The target is the bacterial mRNA interferase YafQ.

Target sequence: MRITDTQATKLFLYITMLLKNEALPKIARDHSLQGEWIDFREFHIGGDTLVIYKTNDQNVYLARVGSHAQLFK

Starting minibinder sequence: LVFSLERRHAPEYDRQARRVLAAGDDGARVIARFFRENPGHITVEVEPEPGVTEAEAREDIATFARMLLGYTDEELAQ

Folding the sequences together gives this model.
């Protein structure tokens, strides 16, 4: 998968906000998931690319990255 | 899970985020340098979620490594 510098920057900035327990910006469209991904959330980094993640009191966990079609067959 | 990042490091991430924003077009290079100099800030998890194949997990790891560590395809092949 090819990734732009802008997408990499968004990923890092959003991870930083999550580590600080801060809300992501509206453009990230951060929201909870259902079904097989219950207890996970997703945010978007542009180019139809999204990241599936979860958090607890100690960590941020990155689970998947890809387009919606790739991640939700 | 693929990558784990610890909340205890949040102040250092915050400092680096400010550098990334100040760097403009060079932000991705700042990110890659940070993680390469501080490898303990990312832990690679080897237990993908149910329904995720090993090939998918490896591709996710490679994608995250490209985005955060600046790895080239050649470096990831090693």
């Amino acid at each position: 998968m090819r990734i732009t510098d802008t997408q990499a920057t968004k990923l890092f900035l959003y991870i930083t906000m999550l580590l600080k327990n801060e809300a992501l910006p509206k453009i990230a469209r951060d929201h909870s998931l259902q079904g097989e991904w219950i207890d996970f959330r997703e945010f978007h980094i542009g180019g139809d690319t999204l990241v599936i993640y979860k958090t607890n009191d100690q960590n941020v966990y990155l689970a998947r990255v890809g387009s919606h079609a790739q991640l939700f067959k | 899970l693929v990558f784990s990042l610890e909340r205890r490091h949040a102040p250092e991430y915050d400092r680096q985020a400010r550098r990334v924003l100040a760097a403009g077009d060079d932000g991705a290079r700042v990110i890659a340098r940070f993680f390469r100099e501080n490898p303990g800030h990312i832990t690679v998890e080897v237990e993908p979620e149910p329904g995720v194949t090993e090939a998918e997990a490896r591709e996710d790891i490679a994608t995250f490594a490209r985005m955060l560590l600046g790895y080239t395809d050649e470096e990831l092949a090693q």

All structures and binding outcomes here are predictions, with no experimental measurement behind them.

## Step 1: Ser4→Arg

Ser4→Arg, in the binder's first strand, is computed to be favorable. Serine touches target Tyr61, and the longer arginine also reaches target Asn59, so wider coverage of that strand may explain the gain. Binder Leu5 and Tyr13 add contacts with target Val60 and Ile15, respectively. This variant becomes the reference, the design that mutations are made on and compared with.

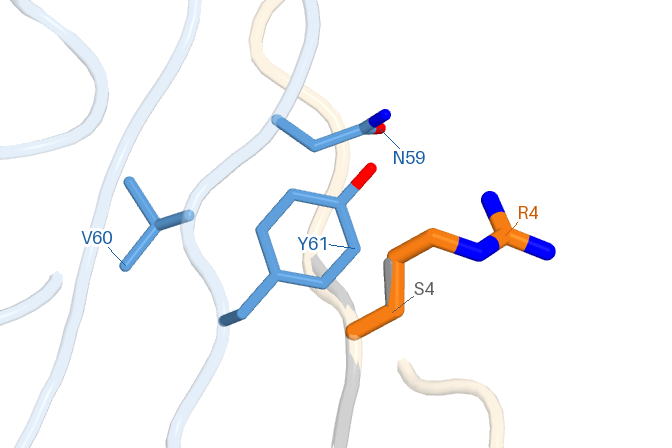
Ser4→Arg beside target Asn59, Val60 and Tyr61, with the old side chain gray, the new one orange and target residues blue. Throughout, dashed lines are the polar contacts of just the one model drawn; the text counts only contacts that most of the models share.

## Step 2: Phe3→Tyr

Phe3→Tyr, in the same strand, leaves the modelled interface about as good as before. Both residues lie against target Leu62 and share a backbone hydrogen bond with it, and the added hydroxyl finds no target partner. The reference keeps Phe3.

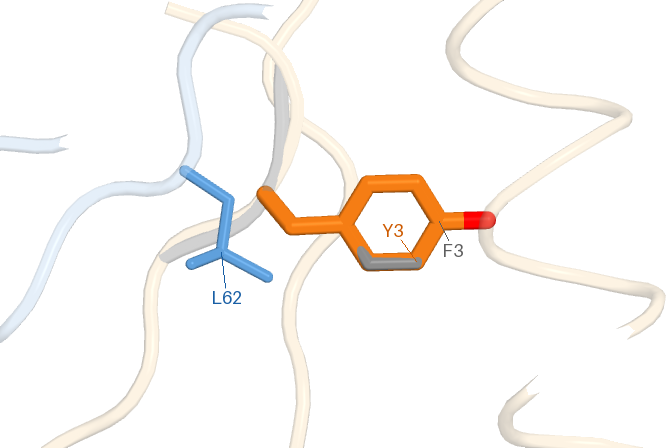
Phe3→Tyr next to target Leu62.

## Step 3: Asp25→Glu

The loop mutation Asp25→Glu is computed to be neutral. Either acid only grazes target Asp5, so the extra length seems to offer nothing. It is not carried forward.

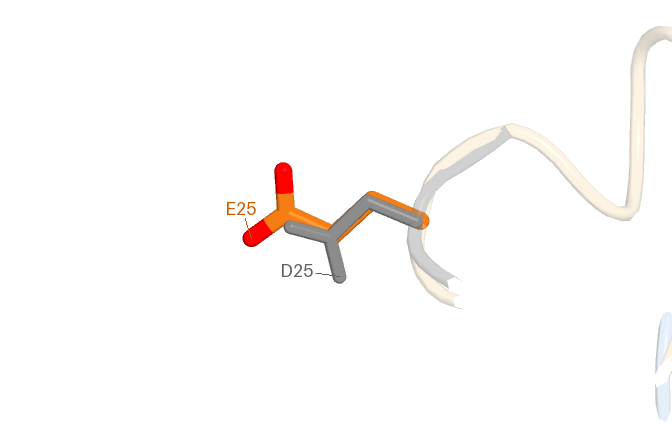
Asp25→Glu, with no target residue near enough to be drawn.

## Step 4: Phe3→Val + Tyr13→Phe

With Phe3→Val + Tyr13→Phe, the modelled interface improves. Binder Val3 keeps the backbone bond and packing with target Leu62, while Phe13, in the first helix, still meets target Phe12, Ile15, Thr16 and Leu19. Valine suits strands and phenylalanine suits a largely nonpolar patch, but this step cannot separate their effects. Both enter the reference.

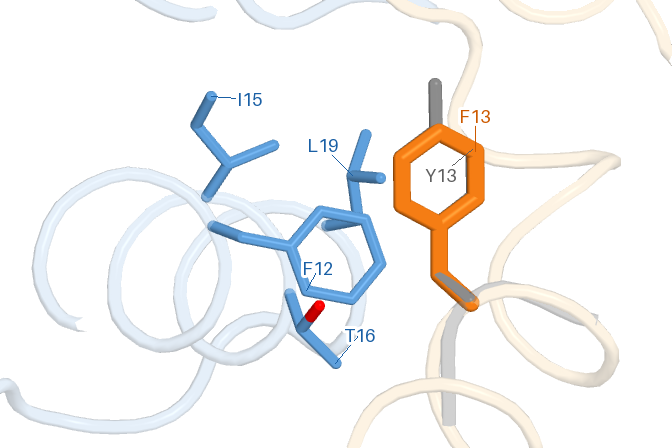
Tyr13→Phe among target Phe12, Ile15, Thr16 and Leu19.

## Step 5: Glu49→Leu

Glu49→Leu, in a binder loop, is computed to be favorable. Glutamate holds a charge against target Trp37 and Phe40; leucine probably suits these aromatic rings better, and it also reaches target Ala63. Binder Glu47 gains a salt bridge to target Lys54, although binder Leu1 loses contacts. Leu49 joins the reference.

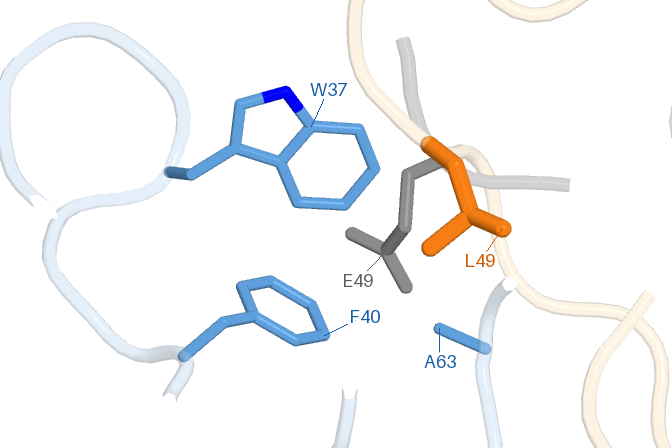
Glu49→Leu with target Trp37, Phe40 and Ala63.

## Step 6: Arg7→Lys

Arg7→Lys, in the first helix, makes little predicted difference. Arginine hydrogen-bonds to the target backbone at Leu18, Leu19 and Asn56. Lysine keeps the Asn56 bond and forms another with target Asn21, which may offset the losses. Arg7 stays.

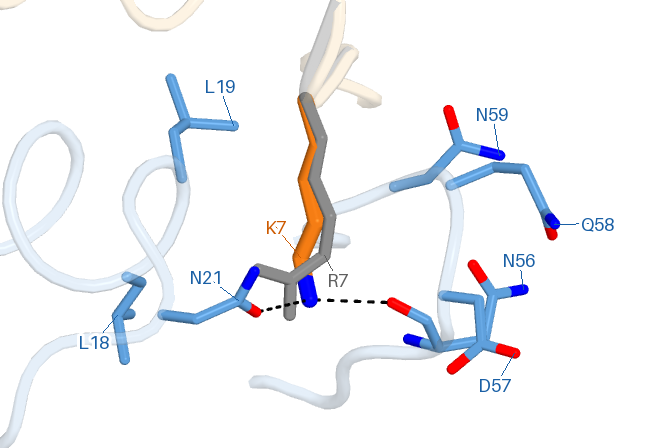
Arg7→Lys near target Leu18, Leu19, Asn21 and Asn56 through Asn59.

## Step 7: Leu68→Ile

With Leu68→Ile in the third helix, the modelled interface deteriorates. Leucine rests on target Leu11 and Ile15, whereas isoleucine makes no lasting contact with the target. Branching nearer the backbone probably costs it the necessary reach. The reference retains Leu68.

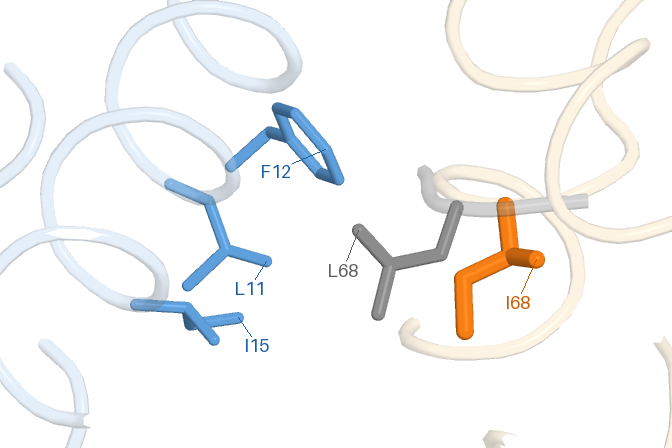
Leu68→Ile opposite target Leu11, Phe12 and Ile15.

## Step 8: Glu47→Tyr

Glu47→Tyr is computed to be neutral. This loop residue exchanges its salt bridge to target Lys54 for a hydrogen bond and adds packing against target Phe40. The trade appears even, and the reference is unchanged.

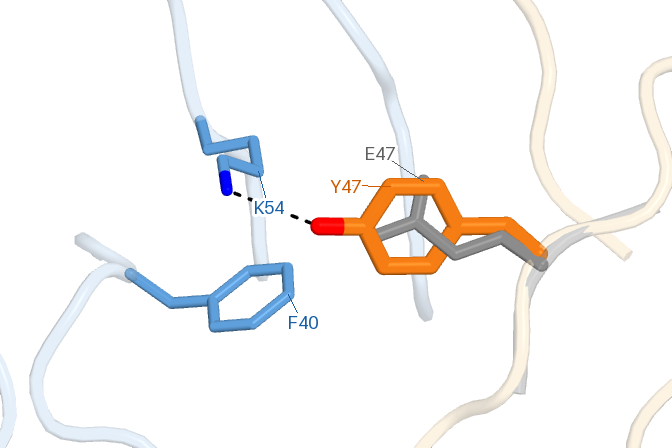
Glu47→Tyr beside target Phe40 and Lys54.

## Step 9: Gln16→Asp

After Gln16→Asp in the first helix, the modelled interface holds steady. The shorter, charged aspartate still touches target Phe12, suggesting that glutamine's amide matters little here. The mutation is not kept.

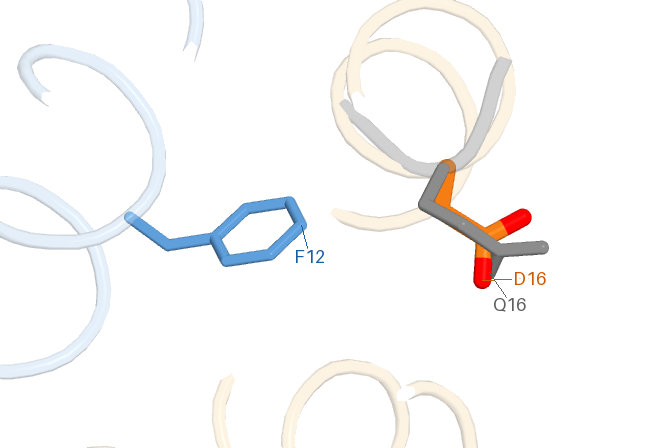
Gln16→Asp next to target Phe12.

## Step 10: Ile31→Asn

Ile31→Asn, in the second helix, is computed to be strongly unfavorable. Both side chains meet target Phe12, but asparagine presents a polar amide to the ring, probably giving up water without gaining hydrogen bonds in return. Binder Phe64 also loses contact with target Leu11. Ile31 remains.

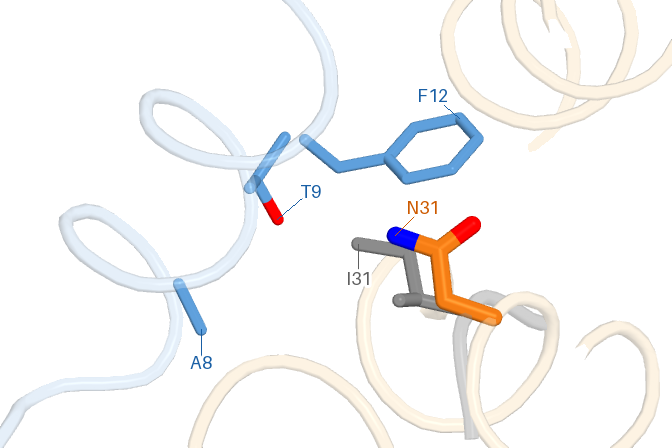
Ile31→Asn with target Ala8, Thr9 and Phe12.

## Step 11: Glu6→Arg + Val52→Ile

Together, Glu6→Arg + Val52→Ile leave the prediction essentially level. Binder strand position 6 only skims target Leu19, Gln58 and Asn59 with either charge. In the binder loop, Ile52 sits against target Trp37 and Arg64 just as valine does. Neither mutation is retained.

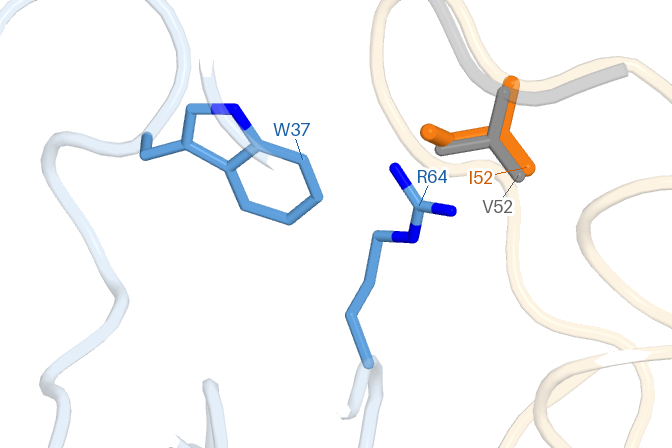
Val52→Ile beside target Trp37 and Arg64.

## Step 12: Leu5→Tyr

Leu5→Tyr, in the first strand, is computed to be unfavorable. Tyrosine preserves leucine's packing with target Ile15, Leu19 and Leu62 and its backbone bond to Val60. However, binder Val3, Phe64 and Leu68 lose contact with target Leu62, Arg64 and Ile15, respectively, suggesting that the ring crowds this nonpolar site. The reference keeps Leu5.

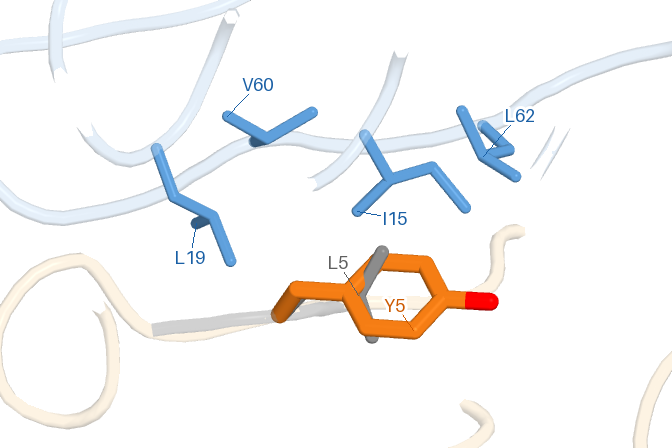
Leu5→Tyr among target Ile15, Leu19, Val60 and Leu62.

## Step 13: Leu5→Met

With Leu5→Met, the modelled interface neither improves nor deteriorates. Methionine gives up target Leu19 but holds Ile15, Leu62 and the Val60 backbone bond. A flexible nonpolar chain seems easier to accommodate than a ring, but Leu5 stays.

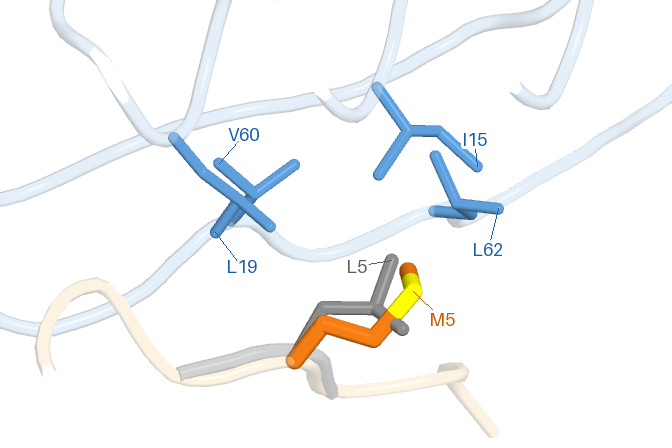
Leu5→Met among target Ile15, Leu19, Val60 and Leu62.

## Step 14: Asp60→Tyr

Asp60→Tyr, in the third helix, makes the modelled interface deteriorate. Tyrosine touches target Arg64, Val65 and Leu71 but cannot form aspartate's salt bridge to Arg64. Binder Leu49 and Val52 also lose target Trp37, and binder Glu56 loses its salt bridge to target Lys73, so the added bulk may disturb its surroundings. The mutation is dropped.

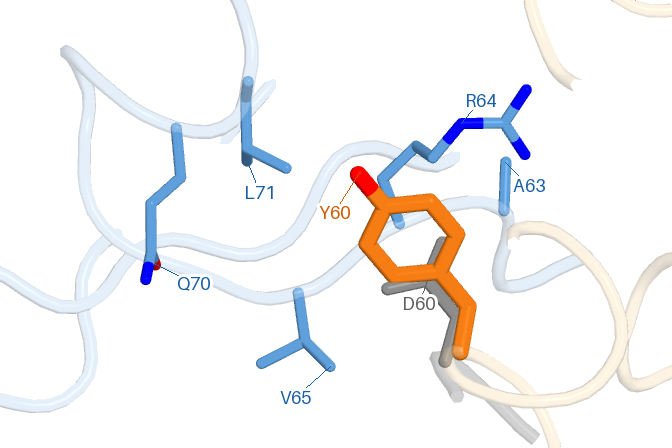
Asp60→Tyr near target Ala63, Arg64, Val65, Gln70 and Leu71.

## Step 15: Asp60→Trp

Asp60→Trp is computed to be strongly unfavorable. In place of the salt bridge, tryptophan spreads along target Leu62 through Val65 and hydrogen-bonds to the backbone of Leu62 and Ala63. Binder Leu5, Arg7 and Thr63 lose contacts, again suggesting a side chain too large for the site, despite its new interactions. Asp60 remains.

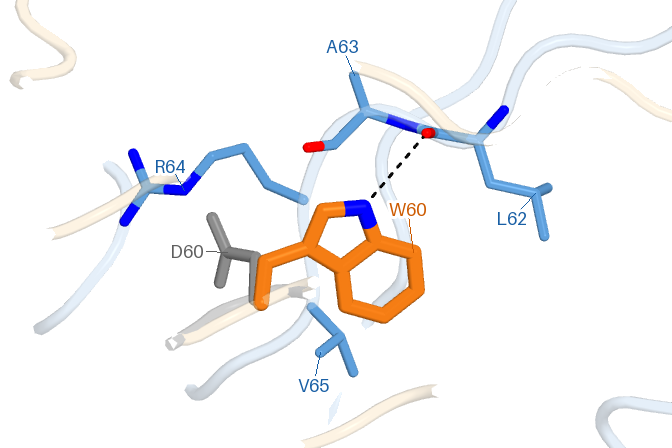
Asp60→Trp alongside target Leu62, Ala63, Arg64 and Val65.

## Step 16: Ala28→Lys + Thr63→Trp

Under Ala28→Lys + Thr63→Trp, in the second and third helices, the modelled interface deteriorates. Binder position 28 trades target Asp5 for Ala8 and Ile3, bonding to the latter's backbone. Binder Trp63 keeps target Val65, leaves Ile3 and reaches Leu11 and Ile45. It may displace binder Phe64 and Met67, which both lose target Leu11, but neither mutation is tested alone. The reference is unchanged.

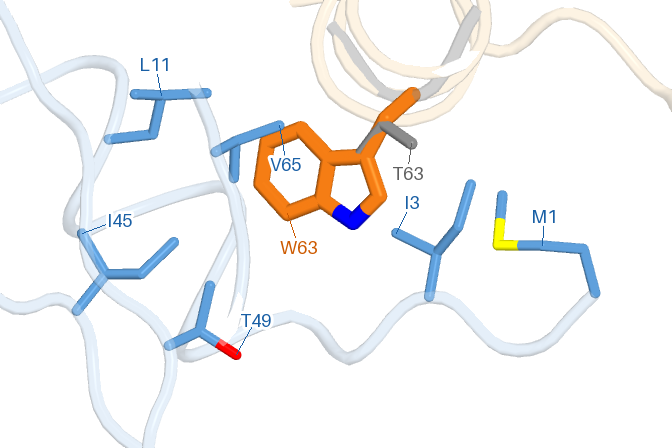
Thr63→Trp with target Met1, Ile3, Leu11, Ile45, Thr49 and Val65.

## Step 17: Arg7→Lys + Asp60→Ser

The pair Arg7→Lys + Asp60→Ser is computed to be neutral. Lysine repeats its exchange of hydrogen bonds from step 6. Serine replaces the salt bridge with hydrogen bonds to target Arg64 and the Val65 backbone, suggesting that a small polar residue can serve without a charge. Neither is carried forward.

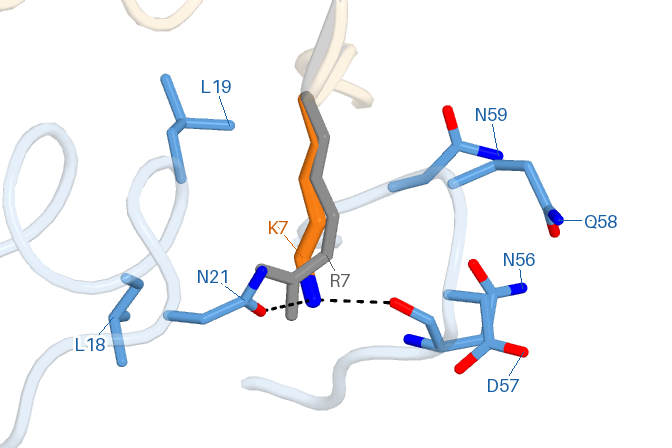
Arg7→Lys beside target Leu18, Leu19, Asn21 and Asn56 through Asn59.

## Step 18: Val3→Phe

Val3→Phe, which restores the starting residue, is computed to be unfavorable. Packing and backbone bonding with target Leu62 persist, and binder Arg7 loses target Asp57, so the contacts explain little. The reversal does indicate that Val3 contributes in its own right, perhaps through its preference for strands. Val3 stays.

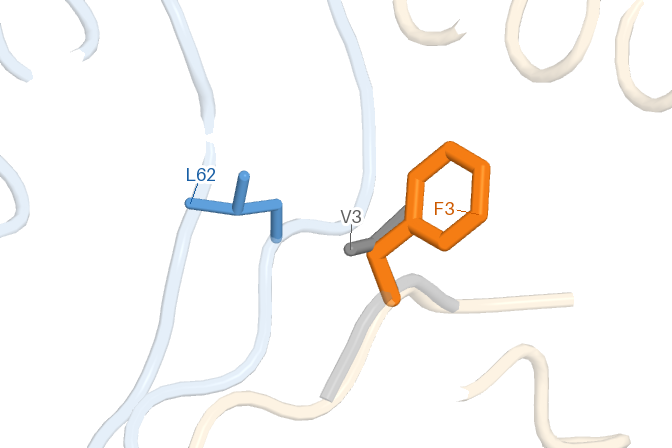
Val3→Phe next to target Leu62.

## Step 19: Glu47→Asp + Leu68→Ile

With Glu47→Asp + Leu68→Ile, the modelled interface deteriorates. Binder Asp47 maintains the salt bridge to target Lys54, while binder Ile68 again loses target Leu11 and Ile15. Step 7 makes isoleucine the likely cause. Both mutations are left out.

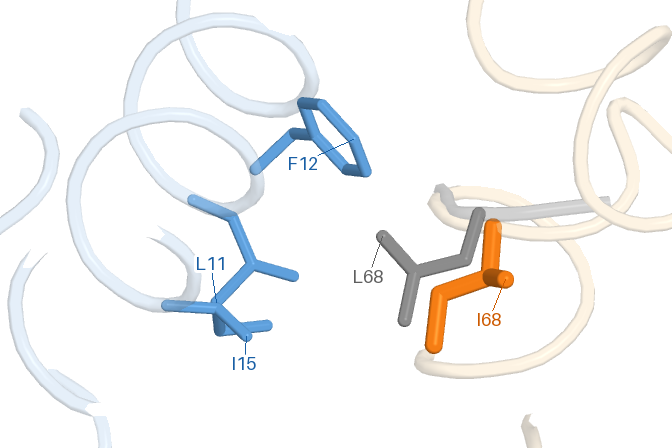
Leu68→Ile opposite target Leu11, Phe12 and Ile15.

## The final reference

The best design is the step 5 variant, carrying Phe3→Val + Ser4→Arg + Tyr13→Phe + Glu49→Leu. It is predicted to be far more favorable than the start, and its interface is modelled with confidence.

Final sequence: LVVRLERRHAPEFDRQARRVLAAGDDGARVIARFFRENPGHITVEVEPLPGVTEAEAREDIATFARMLLGYTDEELAQ

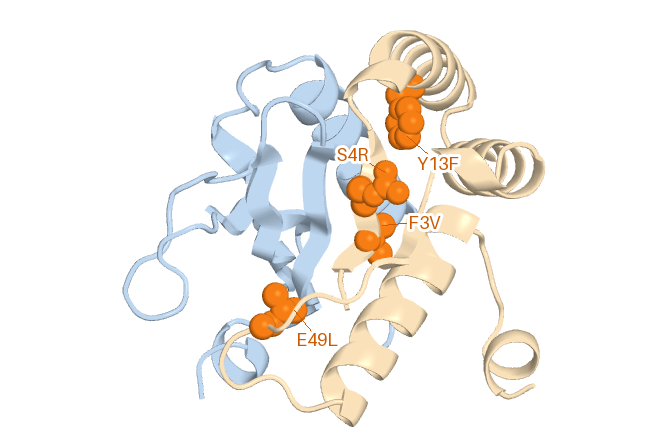
The whole final complex, with the target pale blue, the binder pale orange and side chains that differ from the start as orange spheres.

## What YafQ wants from a binder

The predictions favor a binder strand that pairs with the target backbone at Val60 and Leu62. Along it, they prefer valine to an aromatic residue at position 3, arginine to serine at 4, and leucine or methionine to tyrosine at 5.

They also favor well-fitted nonpolar side chains against the target helix: binder Phe13 and Ile31 on target Phe12, and binder Phe64, Met67 and Leu68 around target Leu11. Of these, only Ile31 and Leu68 are tested individually. Binder Leu49 supplies similar chemistry at target Trp37 and Phe40.

Polar contacts allow some latitude in the models. Arginine or lysine at binder position 7 can bond to the target backbone near Asn56, and aspartate, or apparently serine, at position 60 can engage target Arg64. The predictions argue against a polar residue at binder position 31, isoleucine at 68, large rings at 5 or 60, and Lys28 combined with Trp63. Bulky replacements can add contacts of their own while weakening the modelled packing around them.